User: The target is an ArnR1-like winged helix-turn-helix domain-containing protein from Candidatus Bathyarchaeota archaeon.

Target sequence: MSIEEPIMDAISRILSKLADGLDEDTVSSDNDSSKFIPILLRLGLLEIRRVGGRNVYVTSVRGKVLLEEYGSFKKSFSNIG

Starting antibody Fv, with heavy (HC) and light (LC) chains each numbered sequentially: VH: QVQLQQSDAELVKPGASVKISCKASGYDFTLYVLHWVKQKPEQGLEWIGYIDPDDGSTKYNEKFKGKATLTADKSSSTAYMQLNSLTSEDSAVYFCKMIIGRYWGQGTTLTVSS VL: DIVMTQSQKFMSTSLGNRVSVTCKASQNIDNDVAWFQQKPGQSPKTLIYSASYRRSGVPDRFTGSGSGTDFTLTINNVQSEDLAEYFCQQHFPQPTTFGGGTKLEIK

The two are predicted to dock like this:
């Protein structure tokens, strides 16, 4: 397995978890999410929305597309293995 | 192939508890959060909550707090939803699903009958 | 909670026609709407997310439109396999909520 797979797996978990949005306090308390949030925002895979005076992180349309594509790719490799 | 296989239909009495299972195969169980959805016999759909199988964390619709408890077992790649203090209002088809929307379990019919 | 209203519970059409299923949100939700199809005895299948983004593998005769509070799923050139119930879902913010469904019949 390449070193990229653990990183992509971590990103996929974050994008999956944030698909319906999580408030900033919940996201800030998760060490794994904290590490990747800045890069995912810069890549346009996450967005910040303002809801009821709170910041909420949500997976963007582009992030949802990536999540579907990675799931298909990983499934193909599982079938080969 | 990716599959979410749910436990069989249940017929239970009011006041009882039931535990519905959702066994995942064909993918890394810890990779995606698993959602649970209730579909009433007259075709209403309600989101119950989700579980992250990697760390066991959960998020619930407020309407289902105290009613539903979500758990996951990594070693068997199985998610569970326990429903407590059953009433006829809990009679429904329950689905587990992955957030990407492609894979749904086949549904588990729960009938609560006095 | 945000209420999603599908005012038509039943719609009837003929093969080859164009049909539009509507959904109204109780407040502005931008374009955070998904549409699913549920055929009799089957699990739901997502067709559209983010109001207009068709999921991979969904025929292009299905299109989504709208923003804010009013959303439409349009089925062009209706086929016999399109006999199903169609639901809208608001997928942001939480809790996510569903419309009551619209059953499409083909006469």
């Amino acid at each position: 397995m390449s070193i990229e797979e653990p990183i992509m797996d971590a990103i996929s978990r974050i994008l999956s978890k944030l698909a319906d949005g999580l408030d900033e306090d919940t996201v800030s308390s998760d060490n794994d999410s904290s590490k990747f949030i800045p890069i995912l925002l810069r890549l346009g895979l996450l967005e910040i929305r303002r809801v009821g005076g709170r910041n909420v992180y949500v997976t963007s349309v582009r992030g949802k597309v990536l999540l579907e594509e990675y799931g298909s790719f990983k499934k193909s490799f599982s079938n080969i293995g | 192939q990716v599959q979410l296989q749910q436990s069989d239909a249940e017929l239970v009495k009011p006041g009882a508890s039931v535990k519905i299972s959702c066994k995942a195969s064909g993918y890394d169980f810890t990779l995606y959060v698993l959602h649970w959805v209730k579909q009433k016999p007259e075709q209403g759909l309600e989101w119950i909550g989700y579980i992250d199988p990697d760390d066991g964390s959960t998020k619930y619709n407020e309407k289902f707090k105290g009613k539903a408890t979500l758990t996951a077992d990594k070693s068997s790649s199985t998610a569970y939803m326990q429903l407590n203090s059953l009433t006829s209002e809990d009679s429904a088809v329950y689905f587990c699903k992955m957030i990407i929307g492609r894979y749904w379990g086949q549904g588990t019919t729960l009938t609560v009958s006095s | 909670d945000i209420v999603m209203t599908q005012s038509q519970k039943f719609m009837s059409t003929s093969l080859g026609n164009r049909v539009s299923v509507t959904c109204k949100a109780s407040q502005n939700i931008d374009n955070d709407v998904a549409w699913f199809q549920q055929k009799p005895g089957q699990s739901p299948k997502t067709l559209i997310y983010s109001a207009s983004y068709r999921r991979s593998g969904v025929p292009d005769r299905f299109t989504g439109s709208g923003s804010g509070t009013d959303f439409t799923l349009t089925i062009n050139n209706v086929q016999s396999e399109d006999l199903a119930e169609y639901f809208c879902q608001q997928h942001f913010p939480q809790p996510t909520t569903f419309g009551g469904g619209t059953k499409l019949e083909i006469k």

All structures and binding outcomes here are computed predictions, not assay results.

The first round combines HC p.Asp28Glu, HC p.Asp55Thr and LC p.Tyr49Thr. HC Asp28 sits near target Asp9, HC Asp55 salt-bridges target Lys17 close to Asp30, and LC Tyr49 rests against target Lys64. Would this variant outbind the starting design?

Reply: Probably not; it is predicted to fall short. Its placement on the target is too uncertain to show new contacts. Losing a salt bridge or an aromatic contact could hurt, but no single change can be blamed. The starting design remains the baseline.

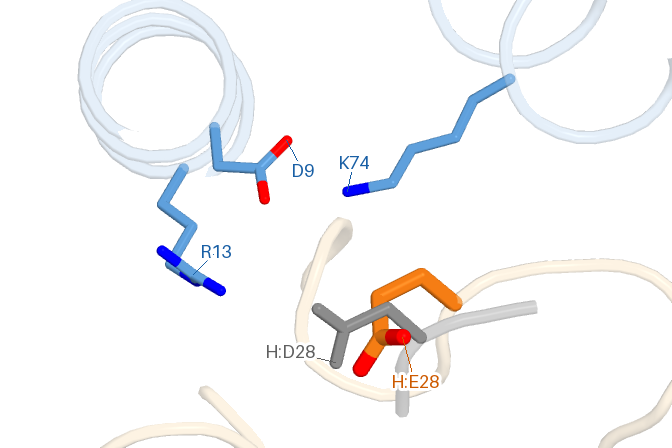
HC p.Asp28Glu, old side chain gray and new orange, with target Asp9, Arg13 and Lys74 in blue. Dashes in these pictures mark polar contacts in a single prediction; a bond that most other predictions lack is treated as absent in the text.

User: HC Tyr32 touches target Ser16 and Leu67 and hydrogen-bonds to Gly71's backbone, HC Tyr103 has no lasting contact, and LC Thr96 meets target Asp20. Do HC p.Tyr32Phe, HC p.Tyr103Ser and LC p.Thr96Leu together undermine binding?

Reply: No, the variant is predicted to keep pace, and the baseline stays. HC Phe32 contacts target Leu67 and Gly71 without the hydrogen bond. LC Leu96 still meets target Asp20, which gains a hydrogen bond from HC His35. These differences may cancel.

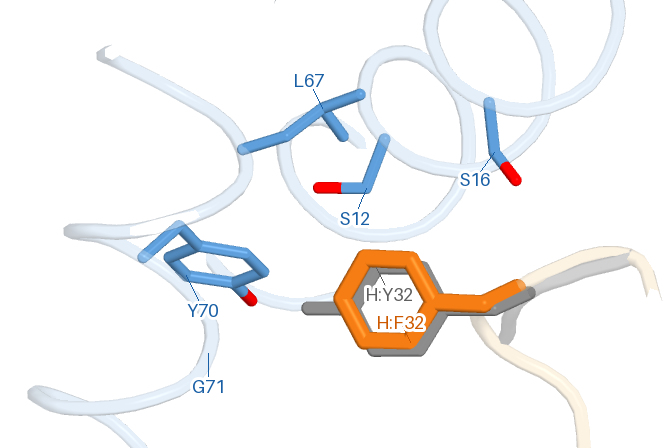
HC p.Tyr32Phe with target Ser16, Leu67 and Gly71.

User: HC Leu31, in CDR-H1, leans on target Asp9. Claim: the HC p.Leu31Asn variant and the baseline bind about equally. True or false?

Reply: True, as modelled, so the change is set aside. HC Asn31 hydrogen-bonds to target Asp9 and, backbone to backbone, to Arg13. Those bonds may only repay the cost of shedding water.

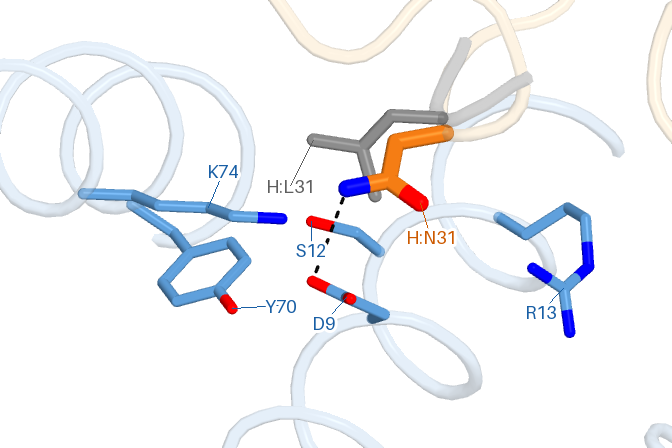
HC p.Leu31Asn with target Asp9, Ser12 and Arg13.

User: HC Asp54, in CDR-H2, touches target Arg13, while HC Tyr103 has no regular partner. After HC p.Asp54Glu and HC p.Tyr103Glu, does the antibody bind more or less avidly?

Reply: Apparently neither; predicted binding is unchanged, as is the baseline. HC Glu54 still touches target Arg13, HC Glu103 stays unengaged, and HC His35 gains a hydrogen bond to target Asp20. The longer acid probably does the same job.

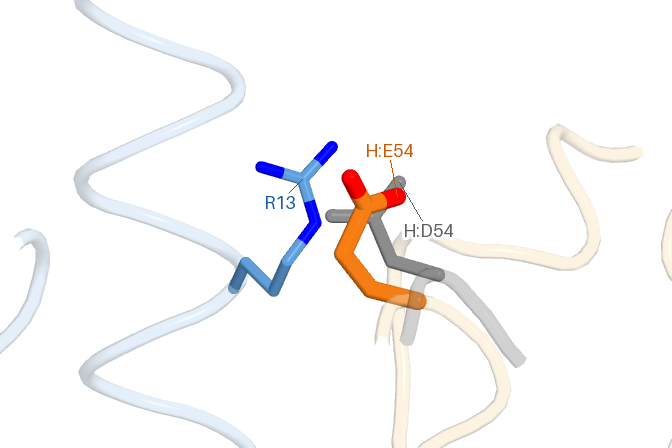
HC p.Asp54Glu beside target Arg13.

User: Next come HC p.Tyr32Phe, HC p.Val33Thr and HC p.Ile100Leu. HC Tyr32 contacts target Ser16, Leu67 and Gly71. HC Val33 touches target Ser16 and Lys17, its backbone bonding to Ser16, and HC Ile100 grazes target Leu67. Would binding suffer?

Reply: No, it is predicted to improve, making this the baseline. HC Thr33 adds a side-chain hydrogen bond to target Ser16, HC Leu100 settles against target Lys64 and Leu67, and HC Phe32 retains target Leu67. Polar pairing and fuller packing plausibly outweigh the contacts lost, including HC Tyr50 with target Lys17 and LC Gln94 with target Gly21. The credit belongs to the set.

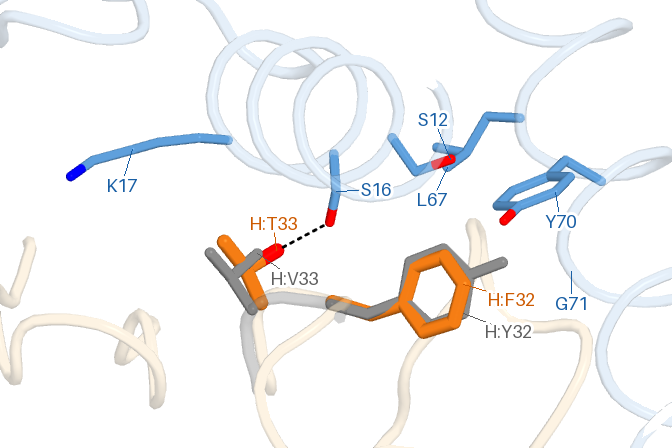
HC p.Tyr32Phe and HC p.Val33Thr with target Ser16, Lys17 and Leu67.

User: LC Asp32 salt-bridges target Arg49. LC Tyr49, in the framework, now touches target Lys64 and Val65 and hydrogen-bonds to Glu68. Any binding benefit from LC p.Asp32Glu with LC p.Tyr49Trp?

Reply: No predicted benefit and no harm, so the baseline holds. LC Glu32 bridges both target Arg49 and Lys64, and LC Trp49 preserves the packing. However, target Glu68 loses that hydrogen bond and its salt bridge with LC Arg55, perhaps offsetting the gain.

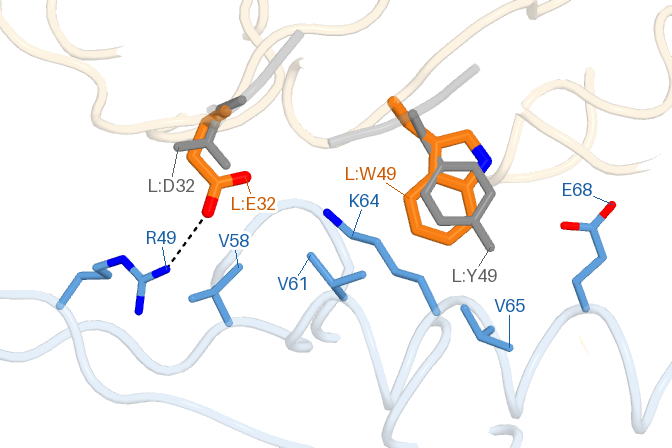
LC p.Tyr49Trp and LC p.Asp32Glu with target Arg49, Lys64, Val65 and Glu68.

User: In this baseline, HC Asp54 both touches and salt-bridges target Arg13. Assuming the HC p.Asp54Val variant were built, would it bind better?

Reply: Probably not; it is expected to fall short and is dropped. HC Val54 touches target Arg13 without a salt bridge, and HC Leu31 loses contact with that arginine. Valine, short and branched near the backbone, may pack too poorly to compensate.

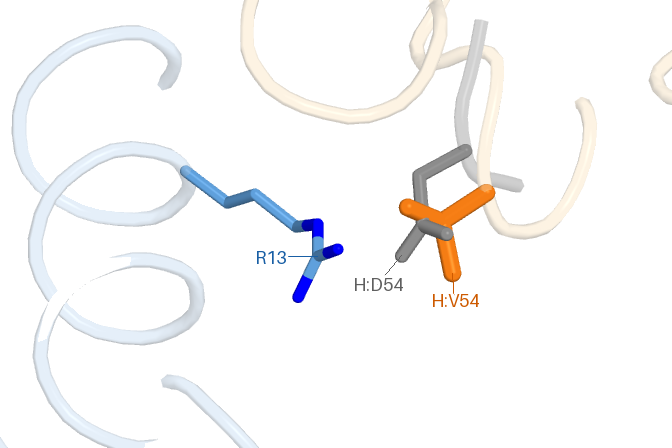
HC p.Asp54Val beside target Arg13.

User: HC Leu31 contacts target Asp9, Arg13 and Lys74, and HC Thr33 engages target Ser16 and Lys17. LC Phe92, in CDR-L3, covers target Asp20, Gly21, Arg49, Val51, Val56 and Val58. Do HC p.Leu31Lys, HC p.Thr33Ser and LC p.Phe92Leu undermine what the baseline does well?

Reply: Yes, predicted binding is far worse, and the baseline stays. No reliable arrangement emerges, so the causes are guesses: leucine may cover the valine patch poorly, serine lacks threonine's methyl group, and lysine could repel target Arg13 and Lys74.

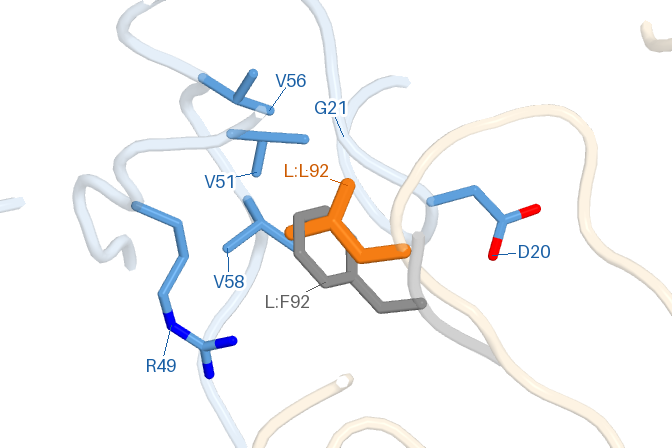
LC p.Phe92Leu with target Arg49, Val51, Val56 and Val58.

User: HC Tyr50, in CDR-H2, only brushes target Lys17 and Leu22. Claim: HC p.Tyr50Phe leaves binding about equal. True or false?

Reply: False; the variant is predicted to bind better and becomes the baseline. HC Phe50 lies against target Lys17, HC Ile99 meets target Ser16, and LC Gln94 regains its hydrogen bond to target Gly21's backbone. Removing the hydroxyl probably lets the ring settle along the lysine's hydrocarbon stem.

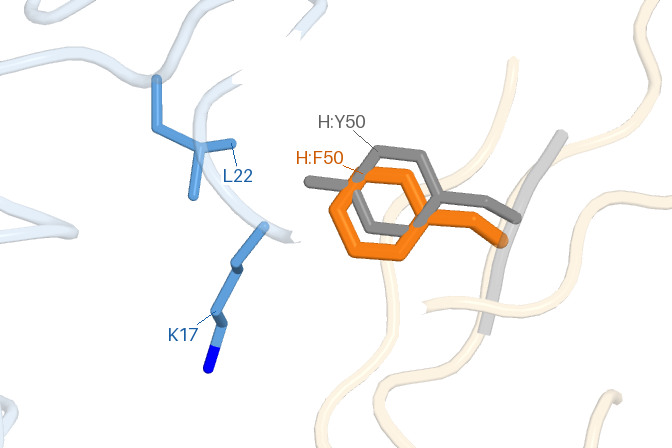
HC p.Tyr50Phe with target Lys17 and Leu22.

User: HC Tyr103, in CDR-H3, now hydrogen-bonds to target Lys75. After HC p.Tyr103Arg, is binding more or less avid?

Reply: Neither, by prediction, so the baseline stands. HC Arg103 finds no stable partner, suggesting that the lost bond contributes little.

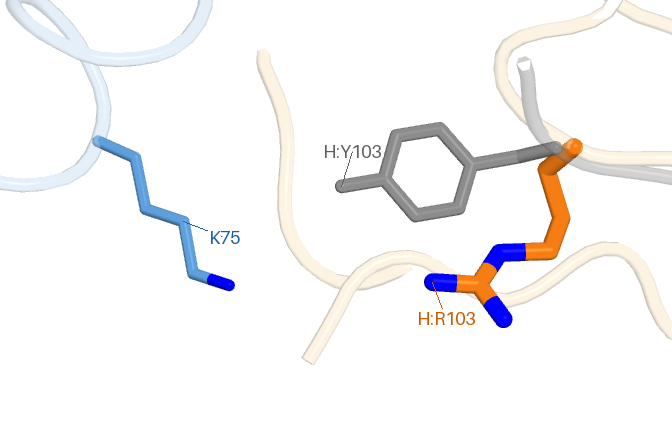
HC p.Tyr103Arg with target Lys75.

User: HC Thr30 hydrogen-bonds to target Arg13 through both backbone and side chain. LC Tyr53 rests on target Val61, and LC Ser56's backbone bonds to target Glu68. With HC p.Thr30Asp, LC p.Tyr53Ala and LC p.Ser56His, would binding suffer?

Reply: Yes, modelled binding suffers, and none is kept. HC Asp30 retains only the backbone bond, LC Ala53 and LC His56 scarcely reach their partners, and HC Ile99 leaves target Ser16. Any of these losses could contribute.

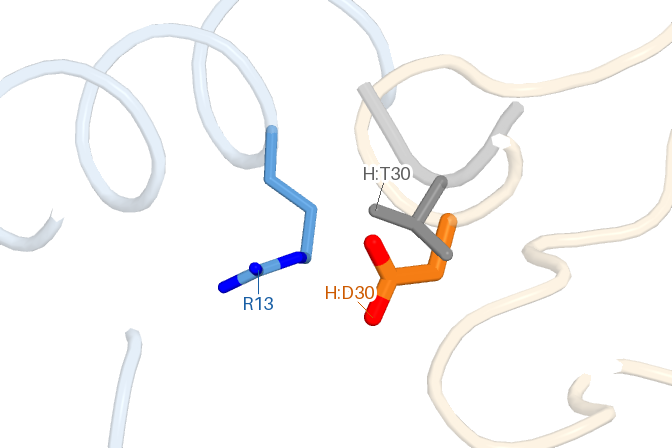
HC p.Thr30Asp beside target Arg13.

User: HC Asp54 still lies against target Arg13 and salt-bridges it. Any binding benefit from HC p.Asp54Leu?

Reply: Yes, a predicted benefit, and a new baseline. HC Leu54 packs against target Arg13, which now salt-bridges HC Asp52 and releases HC Thr30 and Leu31. HC Asp52 also nears the like-charged target Asp30, and LC Tyr49 picks up target Val65. Leucine reaches farther than valine and may cover the arginine's stem better while a neighbour supplies the charge, though the two changes start from different baselines.

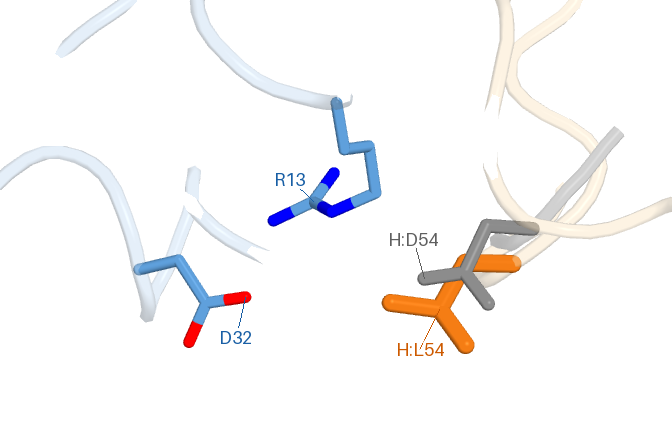
HC p.Asp54Leu with target Arg13 and Asp32.

User: HC Leu31 now touches target Asp9 and Lys74, while LC Arg55, in CDR-L2, contacts and salt-bridges target Glu68. Would a variant with HC p.Leu31Asn and LC p.Arg55Leu beat the baseline?

Reply: Most likely, yes; predicted binding improves, and both carry forward. HC Asn31 again bonds to target Asp9 and Arg13's backbone, while LC Leu55 touches target Glu68 without the bridge. HC Phe32, HC Asp52 and LC Tyr53 gain packing against target Ser12, Arg13 and Val65, respectively. The asparagine's neutral result in the earlier round hints at a role for the leucine, but the baseline differs and neither change is isolated here.

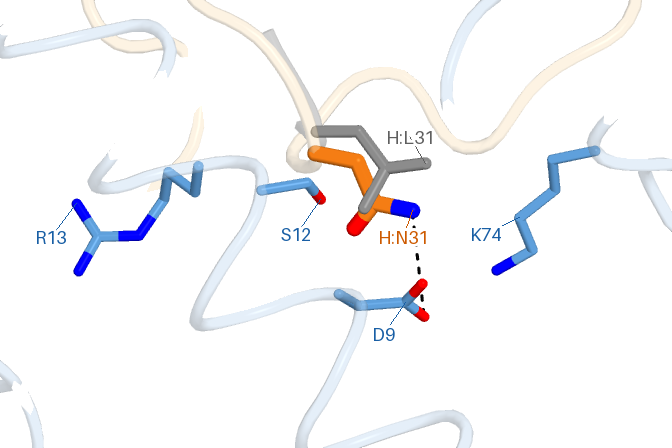
HC p.Leu31Asn with target Asp9, Arg13 and Lys74.

User: Given HC Asn31's hydrogen bonds to target Asp9 and Arg13, does HC p.Asn31Thr undermine binding?

Reply: No, it is expected to keep pace, and the baseline remains. HC Thr31 touches target Asp9 without either bond, HC Phe32 leaves target Ser12, and HC Thr33 shifts its packing from target Lys17 to Ser16. Those two bonds seem dispensable.

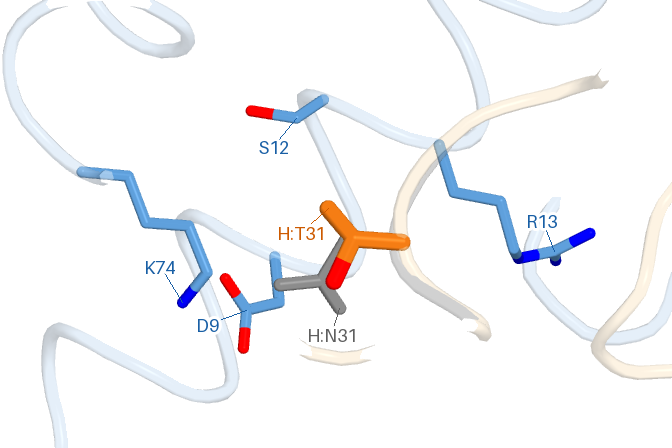
HC p.Asn31Thr with target Asp9, Ser12 and Arg13.

User: In CDR-H3, HC Leu100 presses against target Lys64 and Leu67, while HC Tyr103 skims target Gly71 and Ser72. Claim: HC p.Leu100Gly with HC p.Tyr103His binds about as well as the baseline. True or false?

Reply: False; computed binding is worse, and neither is kept. HC Gly100 hardly reaches target Leu67 and Glu68, HC His103 has no persistent contact, and HC Phe32 loses target Ser12. New contacts from HC Asp28 to target Lys74 and HC Ile99 to target Ser16 do not compensate. Since HC position 103 tolerates other changes, losing the leucine's bulk is the likelier cause, though unproven.

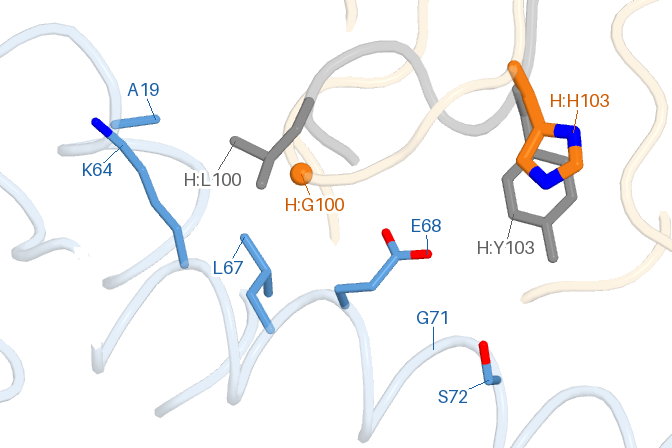
HC p.Leu100Gly and HC p.Tyr103His with target Lys64, Leu67, Gly71 and Ser72.

User: Which design is best overall?

Reply: The one carrying HC p.Leu31Asn, p.Tyr32Phe, p.Val33Thr, p.Tyr50Phe, p.Asp54Leu and p.Ile100Leu, plus LC p.Arg55Leu. It is predicted to bind far better than the start, with a confidently modelled interface.

Final sequence: VH: QVQLQQSDAELVKPGASVKISCKASGYDFTNFTLHWVKQKPEQGLEWIGFIDPLDGSTKYNEKFKGKATLTADKSSSTAYMQLNSLTSEDSAVYFCKMILGRYWGQGTTLTVSS VL: DIVMTQSQKFMSTSLGNRVSVTCKASQNIDNDVAWFQQKPGQSPKTLIYSASYRLSGVPDRFTGSGSGTDFTLTINNVQSEDLAEYFCQQHFPQPTTFGGGTKLEIK

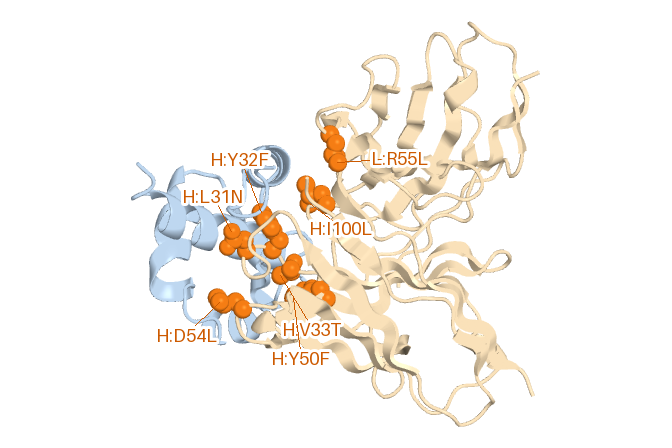
The final complex, target pale blue and binder pale orange, with side chains that differ from the start as orange spheres.

User: What does this target want from a binder?

Reply: The predictions favor nonpolar packing against its long charged side chains, with polar partners nearby. Around target Arg13, Ser16 and Lys17, that means HC Phe50 and Leu54, a hydroxyl at HC Thr33, and acids at HC 52 and 55. The target helix spanning Val61 to Glu68 suits bulky groups: HC Phe32 and Leu100, and LC Tyr49, Tyr53 and Leu55. On the target's strands, aromatic LC Phe92 covers the valines while LC Asp32 pairs with target Arg49.

HC 103 is permissive, and HC 31 accepts leucine, asparagine or threonine; extra hydrogen bonds alone need not help. The predictions disfavor valine at HC 54 and, judging only from combined changes, smaller side chains at HC 100 or LC 49, 53 and 92.